A nanobody against a DUF3887 domain-containing protein from Roseovarius

The target, which may be one domain of the Roseovarius protein: MFRLFAALLSLLAVSLATPSTAQEPPESIFRDYEHMRSVMDDGMMNRKIVMLMRAFGASDEMTTEELQRLEAQVQALFPQPLETVEIVKSEKLGENWTREMYVYYSGIDYIYAFALFHTRPDAVIAVNFKFNTDPMALLAEF

The starting nanobody: DVQLQESGGGLVQAGGSLRLSCAASGSISDFYKMGWWRQAPGKEREFVARILVGVNTKLADSVKGRFTISIDSAENTLALQMNRLKPEDTAVYYCFASTYERYWGQGTQVTVSS

Predicted starting complex, target first:
Amino acid sequence: MFRLFAALLSLLAVSLATPSTAQEPPESIFRDYEHMRSVMDDGMMNRKIVMLMRAFGASDEMTTEELQRLEAQVQALFPQPLETVEIVKSEKLGENWTREMYVYYSGIDYIYAFALFHTRPDAVIAVNFKFNTDPMALLAEF
Amino acid sequence: DVQLQESGGGLVQAGGSLRLSCAASGSISDFYKMGWWRQAPGKEREFVARILVGVNTKLADSVKGRFTISIDSAENTLALQMNRLKPEDTAVYYCFASTYERYWGQGTQVTVSS
Repeated sequence: MFRLFAALLSLLAVSLATPSTAQEPPESIFRDYEHMRSVMDDGMMNRKIVMLMRAFGASDEMTTEELQRLEAQVQALFPQPLETVEIVKSEKLGENWTREMYVYYSGIDYIYAFALFHTRPDAVIAVNFKFNTDPMALLAEF
Repeated sequence: DVQLQESGGGLVQAGGSLRLSCAASGSISDFYKMGWWRQAPGKEREFVARILVGVNTKLADSVKGRFTISIDSAENTLALQMNRLKPEDTAVYYCFASTYERYWGQGTQVTVSS
């Protein structure tokens, strides 16, 4: 990962990784469950997939180009915002771990999401996040 | 601040193996996610593997069946075992770890000759 550079600093970045700089804001970390859900619902309902996936930590696994292609695919399948959300399934794993499946829809246009998260006293950590138009793919996570 | 240091890179013939290690300042148990990316000259960085600590692992399709990611609790290191190496695996390999913030190592060169 490379950051803001002066011309001289960018030449150094070409030959070596740059020195450590200020860290990017944390991904996957939310104030609480309500904050996580607000970000999730906005991303899913408004098909803001690049923002959504980054908020849930996808930058550790996907490039910007991959995320942009995924967003284009979702927006082609769902050209209008989705208006309704429901929790399909919610299951505790011990005391502080939860896995949940959600559905977002307008009419008969359905898309589903899955989150695995760790609830701490001061934060909610999203450990895994997926979405799919096939609900069976996400129900298998239970 | 957290510092990550990769080791284990080098030159190897195609079909050979290497084991990369990533040592962290402080306890590895403080991270919820660790992993590896790589960058070949003139290319974008590419995801290789990650571990959600205590949960599961994921590998890029291009390395499945050849690479294994693990944590060595006794040595307090993240490891990447790379088997059946190919010339296209030639790259600088970067370790990363995430807590509240995301941290990167300096990278270690892996060169696979035919």

The site examined here takes in the target's loop from Q23 to I29, a helical stretch around D60 and E61, and strands bearing W97, L116, H118 and I125 to N128. Numbering is sequential along each chain, with no antibody scheme applied. All structures and binding outcomes are computed predictions rather than measurements. The starting nanobody, which could not be placed reliably on the target, served as the first baseline.

Y100V, in the binder's CDR3, was predicted to weaken binding. It replaced an aromatic ring with a small branched side chain, but neither version had a trustworthy pose, so no contact accounts for the loss.

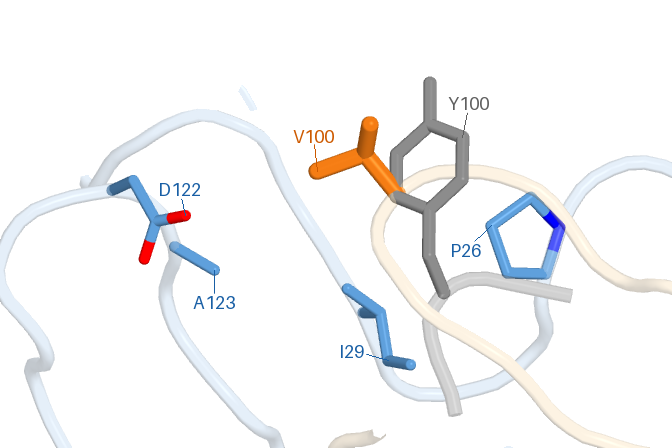
Y100V near target P26, I29, D122 and A123, with the old side chain gray, the new one orange and target residues blue. Only one of the repeated predictions is pictured each time, with dashes for its possible hydrogen bonds; some don't hold up in repeat predictions, and the text doesn't count them.

R50E+R102N seemed to hurt binding in the model. The pair reversed a charge in CDR2 and removed one from CDR3. The placement remained uncertain, and the effects of the two swaps could not be separated.

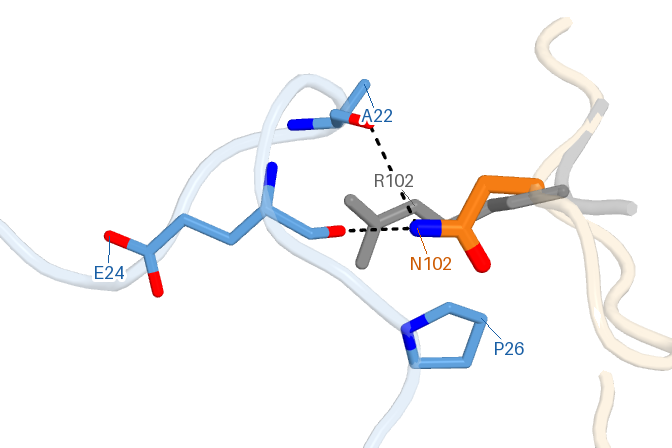
R102N near target A22, E24 and P26, with the old binder laid onto the new pose.

Carrying R102Y, the binder was expected to bind worse than the baseline. Again there was no dependable pose. Both variants lacking this CDR3 arginine had lost ground, a tentative hint that it was useful.

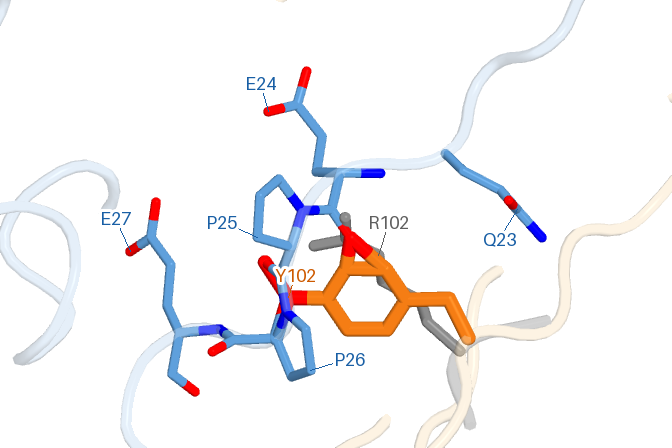
R102Y beside target Q23 to E27, with the old binder laid onto the new pose.

Y32R gave a computed loss in affinity. It put a flexible, charged side chain in place of a CDR1 ring, though the unsettled pose left the cause open.

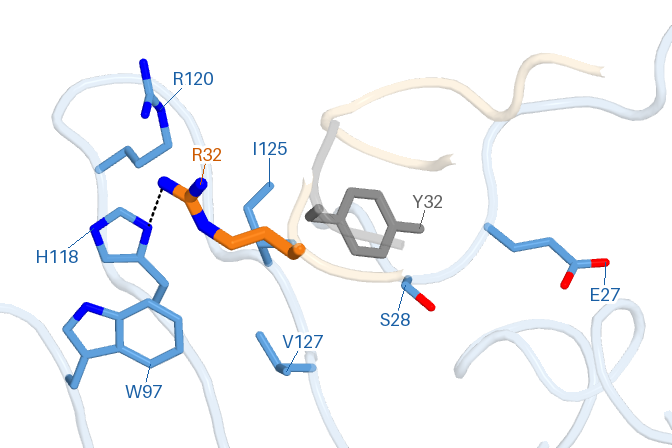
Y32R with target E27, S28, W97, H118, R120, I125 and V127.

On this prediction, K58H+S98A would make binding weaker. CDR2 gave up a lysine and CDR3 a hydroxyl, with no reliable contacts to show which mattered.

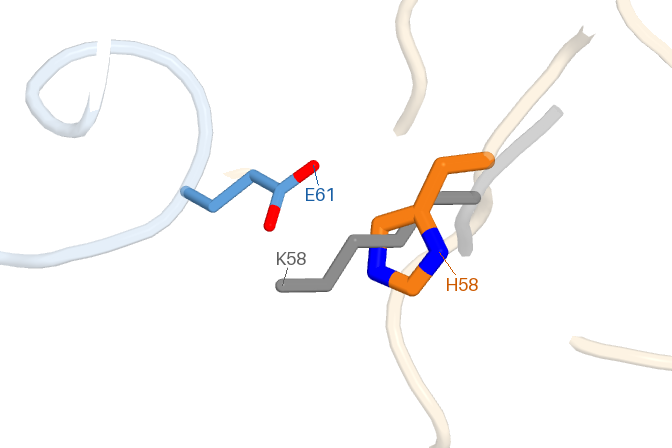
K58H beside target E61.

S98R+E101M was a large predicted improvement, and both CDR3 swaps entered the baseline. The binder now had a credible pose, in which R98 formed salt bridges with the target's E27 and D60, linking the loop to the helix. M101 only grazed target E24. Adding a positive charge and removing a negative one plausibly both suited this acidic surface, though the variant did not apportion the credit.

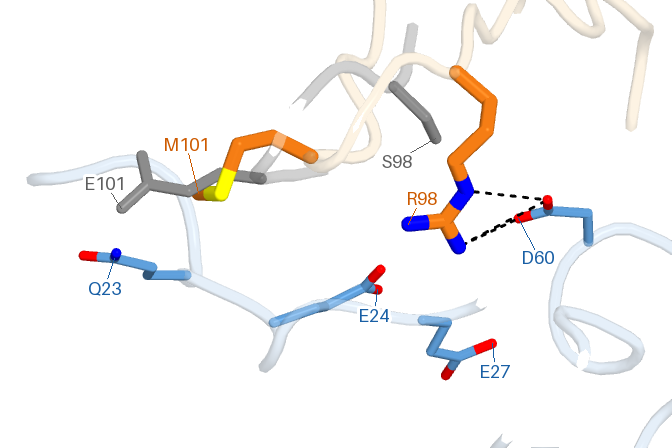
S98R+E101M with target Q23, E24, E27 and D60.

F96Y was predicted to weaken binding and was dropped. F96, at the base of CDR3, lay against target D60. The tyrosine kept that contact and added a hydrogen bond to the D60 backbone, so the contacts do not explain the loss. An extra hydrogen bond need not be a net gain.

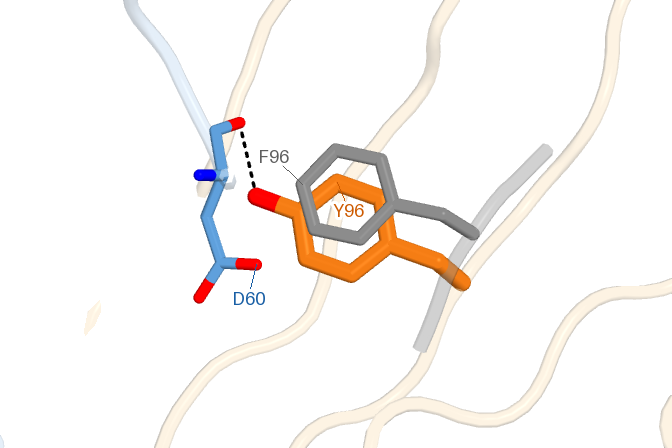
F96Y beside target D60.

V55F seemed to help binding greatly in the model and was carried forward. In CDR2, the valine had reached only target L116, whereas the phenylalanine spread across L93, W97 and L116. The binder's Y32 also gained packing and a hydrogen bond with target H118. The larger ring probably covered hydrophobic surface that valine was too short to reach.

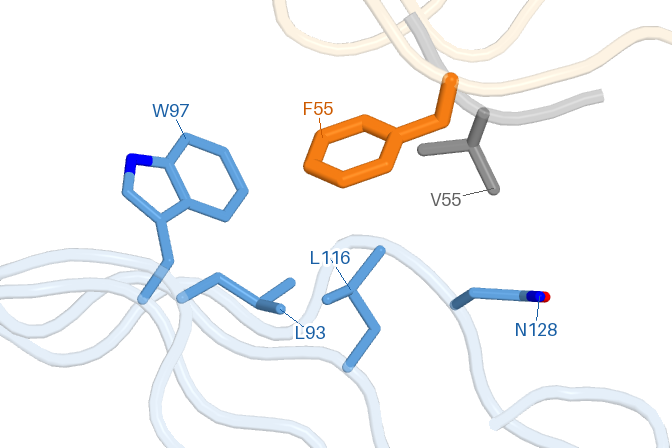
V55F with target L93, W97, L116 and N128.

With K33R, the binder was expected to bind better than the baseline, and this CDR1 swap was kept too. The lysine had rested on target D60, formed salt bridges with D60 and E61, and hydrogen-bonded to the G57 backbone. Of these the arginine retained only the D60 salt bridge, but it made hydrogen bonds to S28 and the backbone of A126 and V127. The binder's K58 meanwhile settled against target E61. Arginine's broad guanidinium group can donate hydrogen bonds in several directions, which probably let it tie helix, loop and strand together.

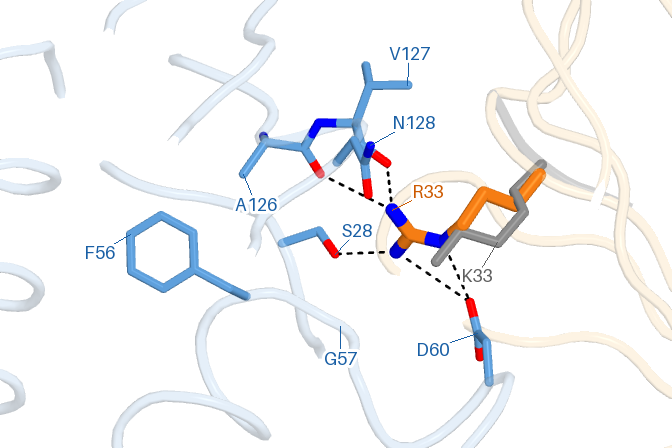
K33R with target S28, F56, G57, D60, A126, V127 and N128.

F55V+R98S brought a large computed loss in affinity. Restoring these starting residues took away the ring on target W97 and L116 and the salt bridges to E27 and D60, and the pose became unreliable again. The binder's R33 and M101 were evidently not enough to hold it.

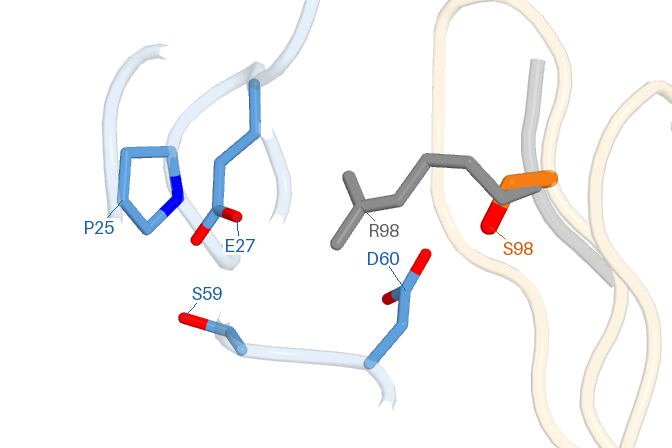
R98S near target P25, E27, S59 and D60, with the variant laid onto the earlier design's pose.

On this prediction, R33P+F55Y would make binding much weaker. The proline touched target D60 but could not reproduce the arginine's salt bridge or hydrogen bonds, and the tyrosine found no lasting contact where phenylalanine had lain on W97 and L116. The pose shifted, and the binder lost its packing of L52 on N128 and of R98 on D60, along with Y100's backbone hydrogen bond to E27. Either swap, or both, could have been responsible.

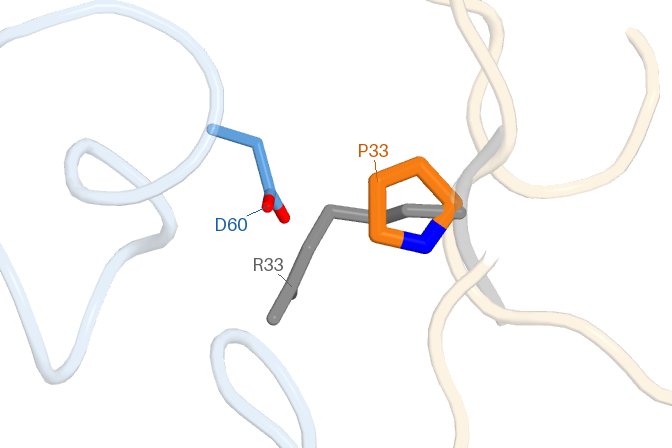
R33P beside target D60, with the old binder laid onto the new pose.

Y100D came out as a probable impairment in the model. The tyrosine had packed against target P26 and I29. Aspartate kept the I29 contact and the backbone-to-backbone hydrogen bond with E27, but lost P26, and a new hydrogen bond from the binder's Y32 to target R120 did not compensate. Since valine had also fared worse here, the broad ring was probably what this loop favored.

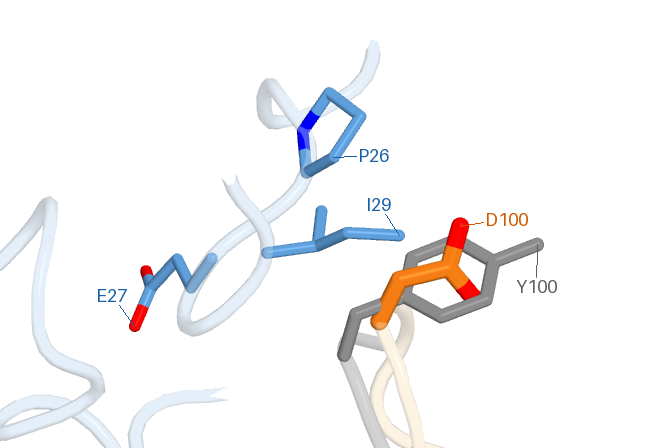
Y100D with target P26, E27 and I29.

R33E was predicted to weaken binding sharply, and no reliable pose survived. The arginine had paired with target D60 and hydrogen-bonded to S28, A126 and V127. A glutamate would likely be repelled by D60 and could not donate hydrogen bonds to backbone carbonyls.

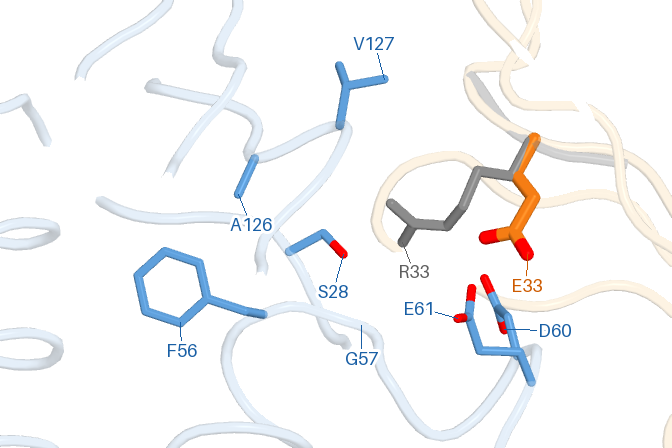
R33E near target S28, D60, E61, A126 and V127, with the variant laid onto the earlier design's pose.

R98K seemed to hurt binding badly in the model. The lysine preserved the salt bridges to target E27 and D60 and added a hydrogen bond to S28, but no longer packed on D60. Its CDR3 neighbors suffered as well: Y100 lost its backbone bond to E27, M101 its packing on P26, and R102 its bond to the S59 backbone. New contacts from the binder's R33 to the F56 and G57 backbone, and from L52 to V127, did not make up for this. I infer that arginine's length and flat tip helped seat CDR3 in a way that charge alone could not.

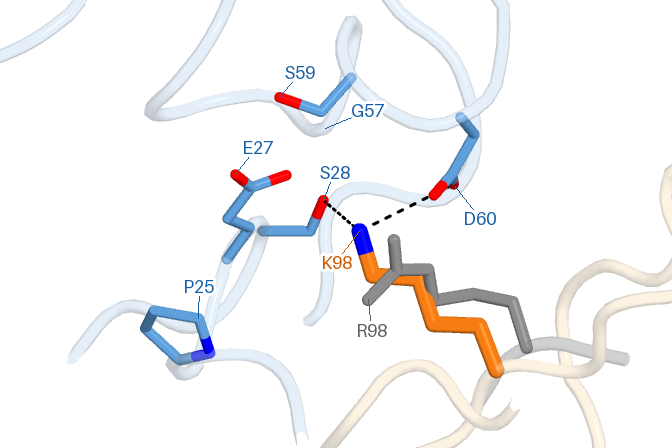
R98K with target P25, E27, S28, G57, S59 and D60.

Carrying R98I, the binder was expected to bind far worse than the baseline. Isoleucine still packed on target D60 but formed no salt bridges, and the pose moved. The binder's R102 picked up a salt bridge to E27 and Y100 leaned on R120, yet their respective hydrogen bonds to the S59 and E27 backbone disappeared, as they had with lysine. Position 98 appeared to need both the charge and the shape of arginine.

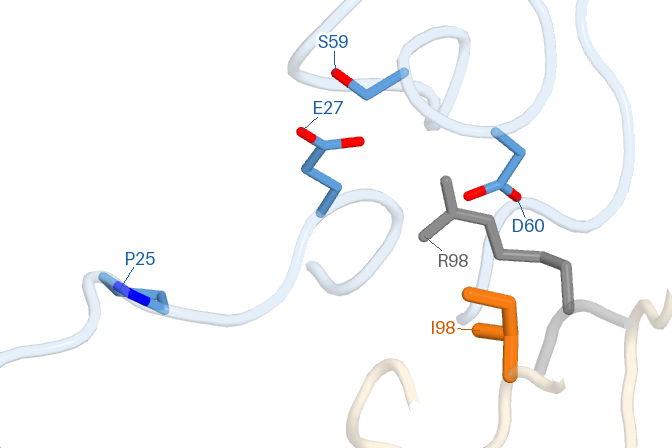
R98I with target P25, E27, S59 and D60.

N56K gave essentially no change in computed affinity and was not kept. The CDR2 asparagine had only brushed target E141. Lysine made a salt bridge there but also came close to the positive K130 of the target, so attraction and repulsion may have cancelled. The pose shifted too, with the binder's L52 now packing on V127.

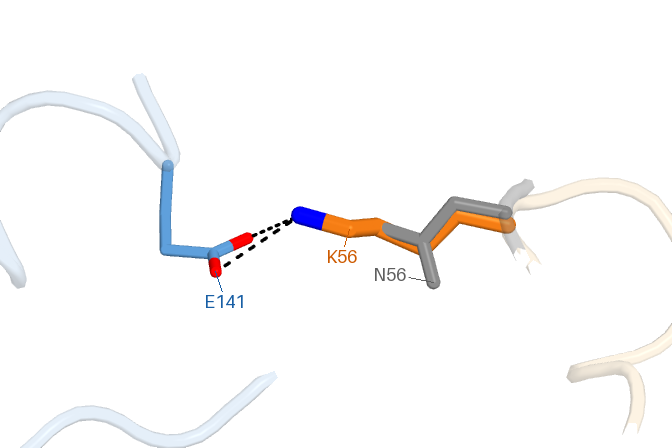
N56K beside target E141.

On this prediction, Y32T would make binding weaker. The tyrosine had nestled among target W97, H118, I125 and V127 and hydrogen-bonded to H118, while threonine made only glancing contact with I125 and V127. The binder's R33 added contacts with F56 and D60, and F55 with V127, but these apparently could not replace a ring filling that space. The earlier loss with arginine at this position fits the same reading.

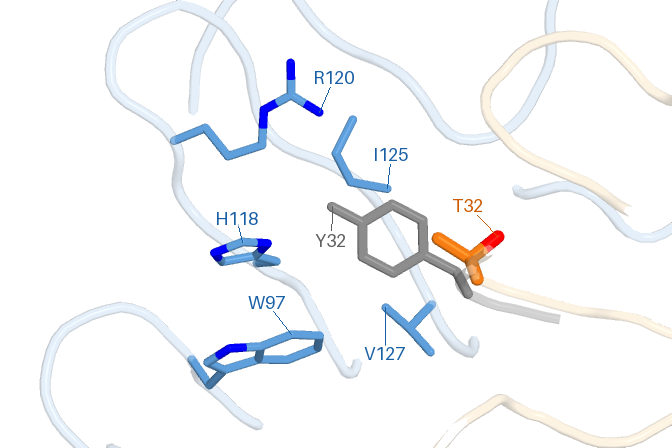
Y32T with target W97, H118, R120, I125 and V127.

The best design overall carried K33R+V55F+S98R+E101M, had a confidently modeled interface, and was predicted to bind far better than the start. Its sequence: DVQLQESGGGLVQAGGSLRLSCAASGSISDFYRMGWWRQAPGKEREFVARILVGFNTKLADSVKGRFTISIDSAENTLALQMNRLKPEDTAVYYCFARTYMRYWGQGTQVTVSS

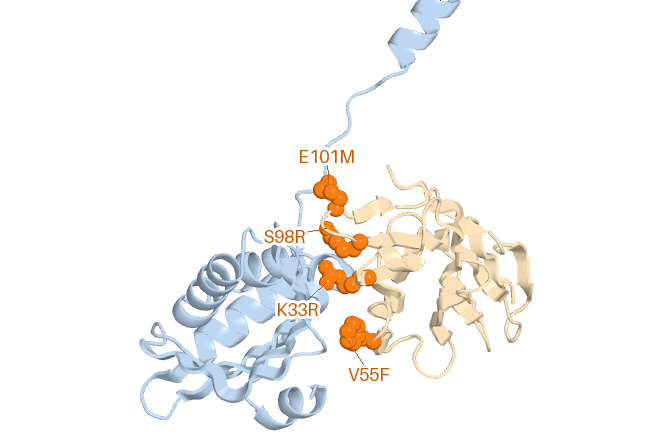
The final complex, with the target pale blue, the binder pale orange and the side chains that differ from the start as orange spheres.

For this target, the predictions favor positive charge facing the acidic loop and helix. Arginine is preferred at binder position 33, where it joins D60 to S28 and the strand backbone, and at 98, where it spans E27 and D60. Around them, the binder's R102 pairs with E24 and D60, R50 and K58 pair with E61, and framework W37 and F47 pack against the D60 to T63 stretch, though most of these were never tested singly.

The predictions also favor aromatic rings on the nonpolar surfaces: tyrosine at 32 among W97, H118, I125 and V127, phenylalanine at 55 on W97 and L116, and tyrosine at 100 on P26 and I29, beside M101 on P26. They argue against shrinking those rings, placing acids at 33 or 100, adding a hydroxyl to F96, or treating lysine as a stand-in for arginine at 33 or 98.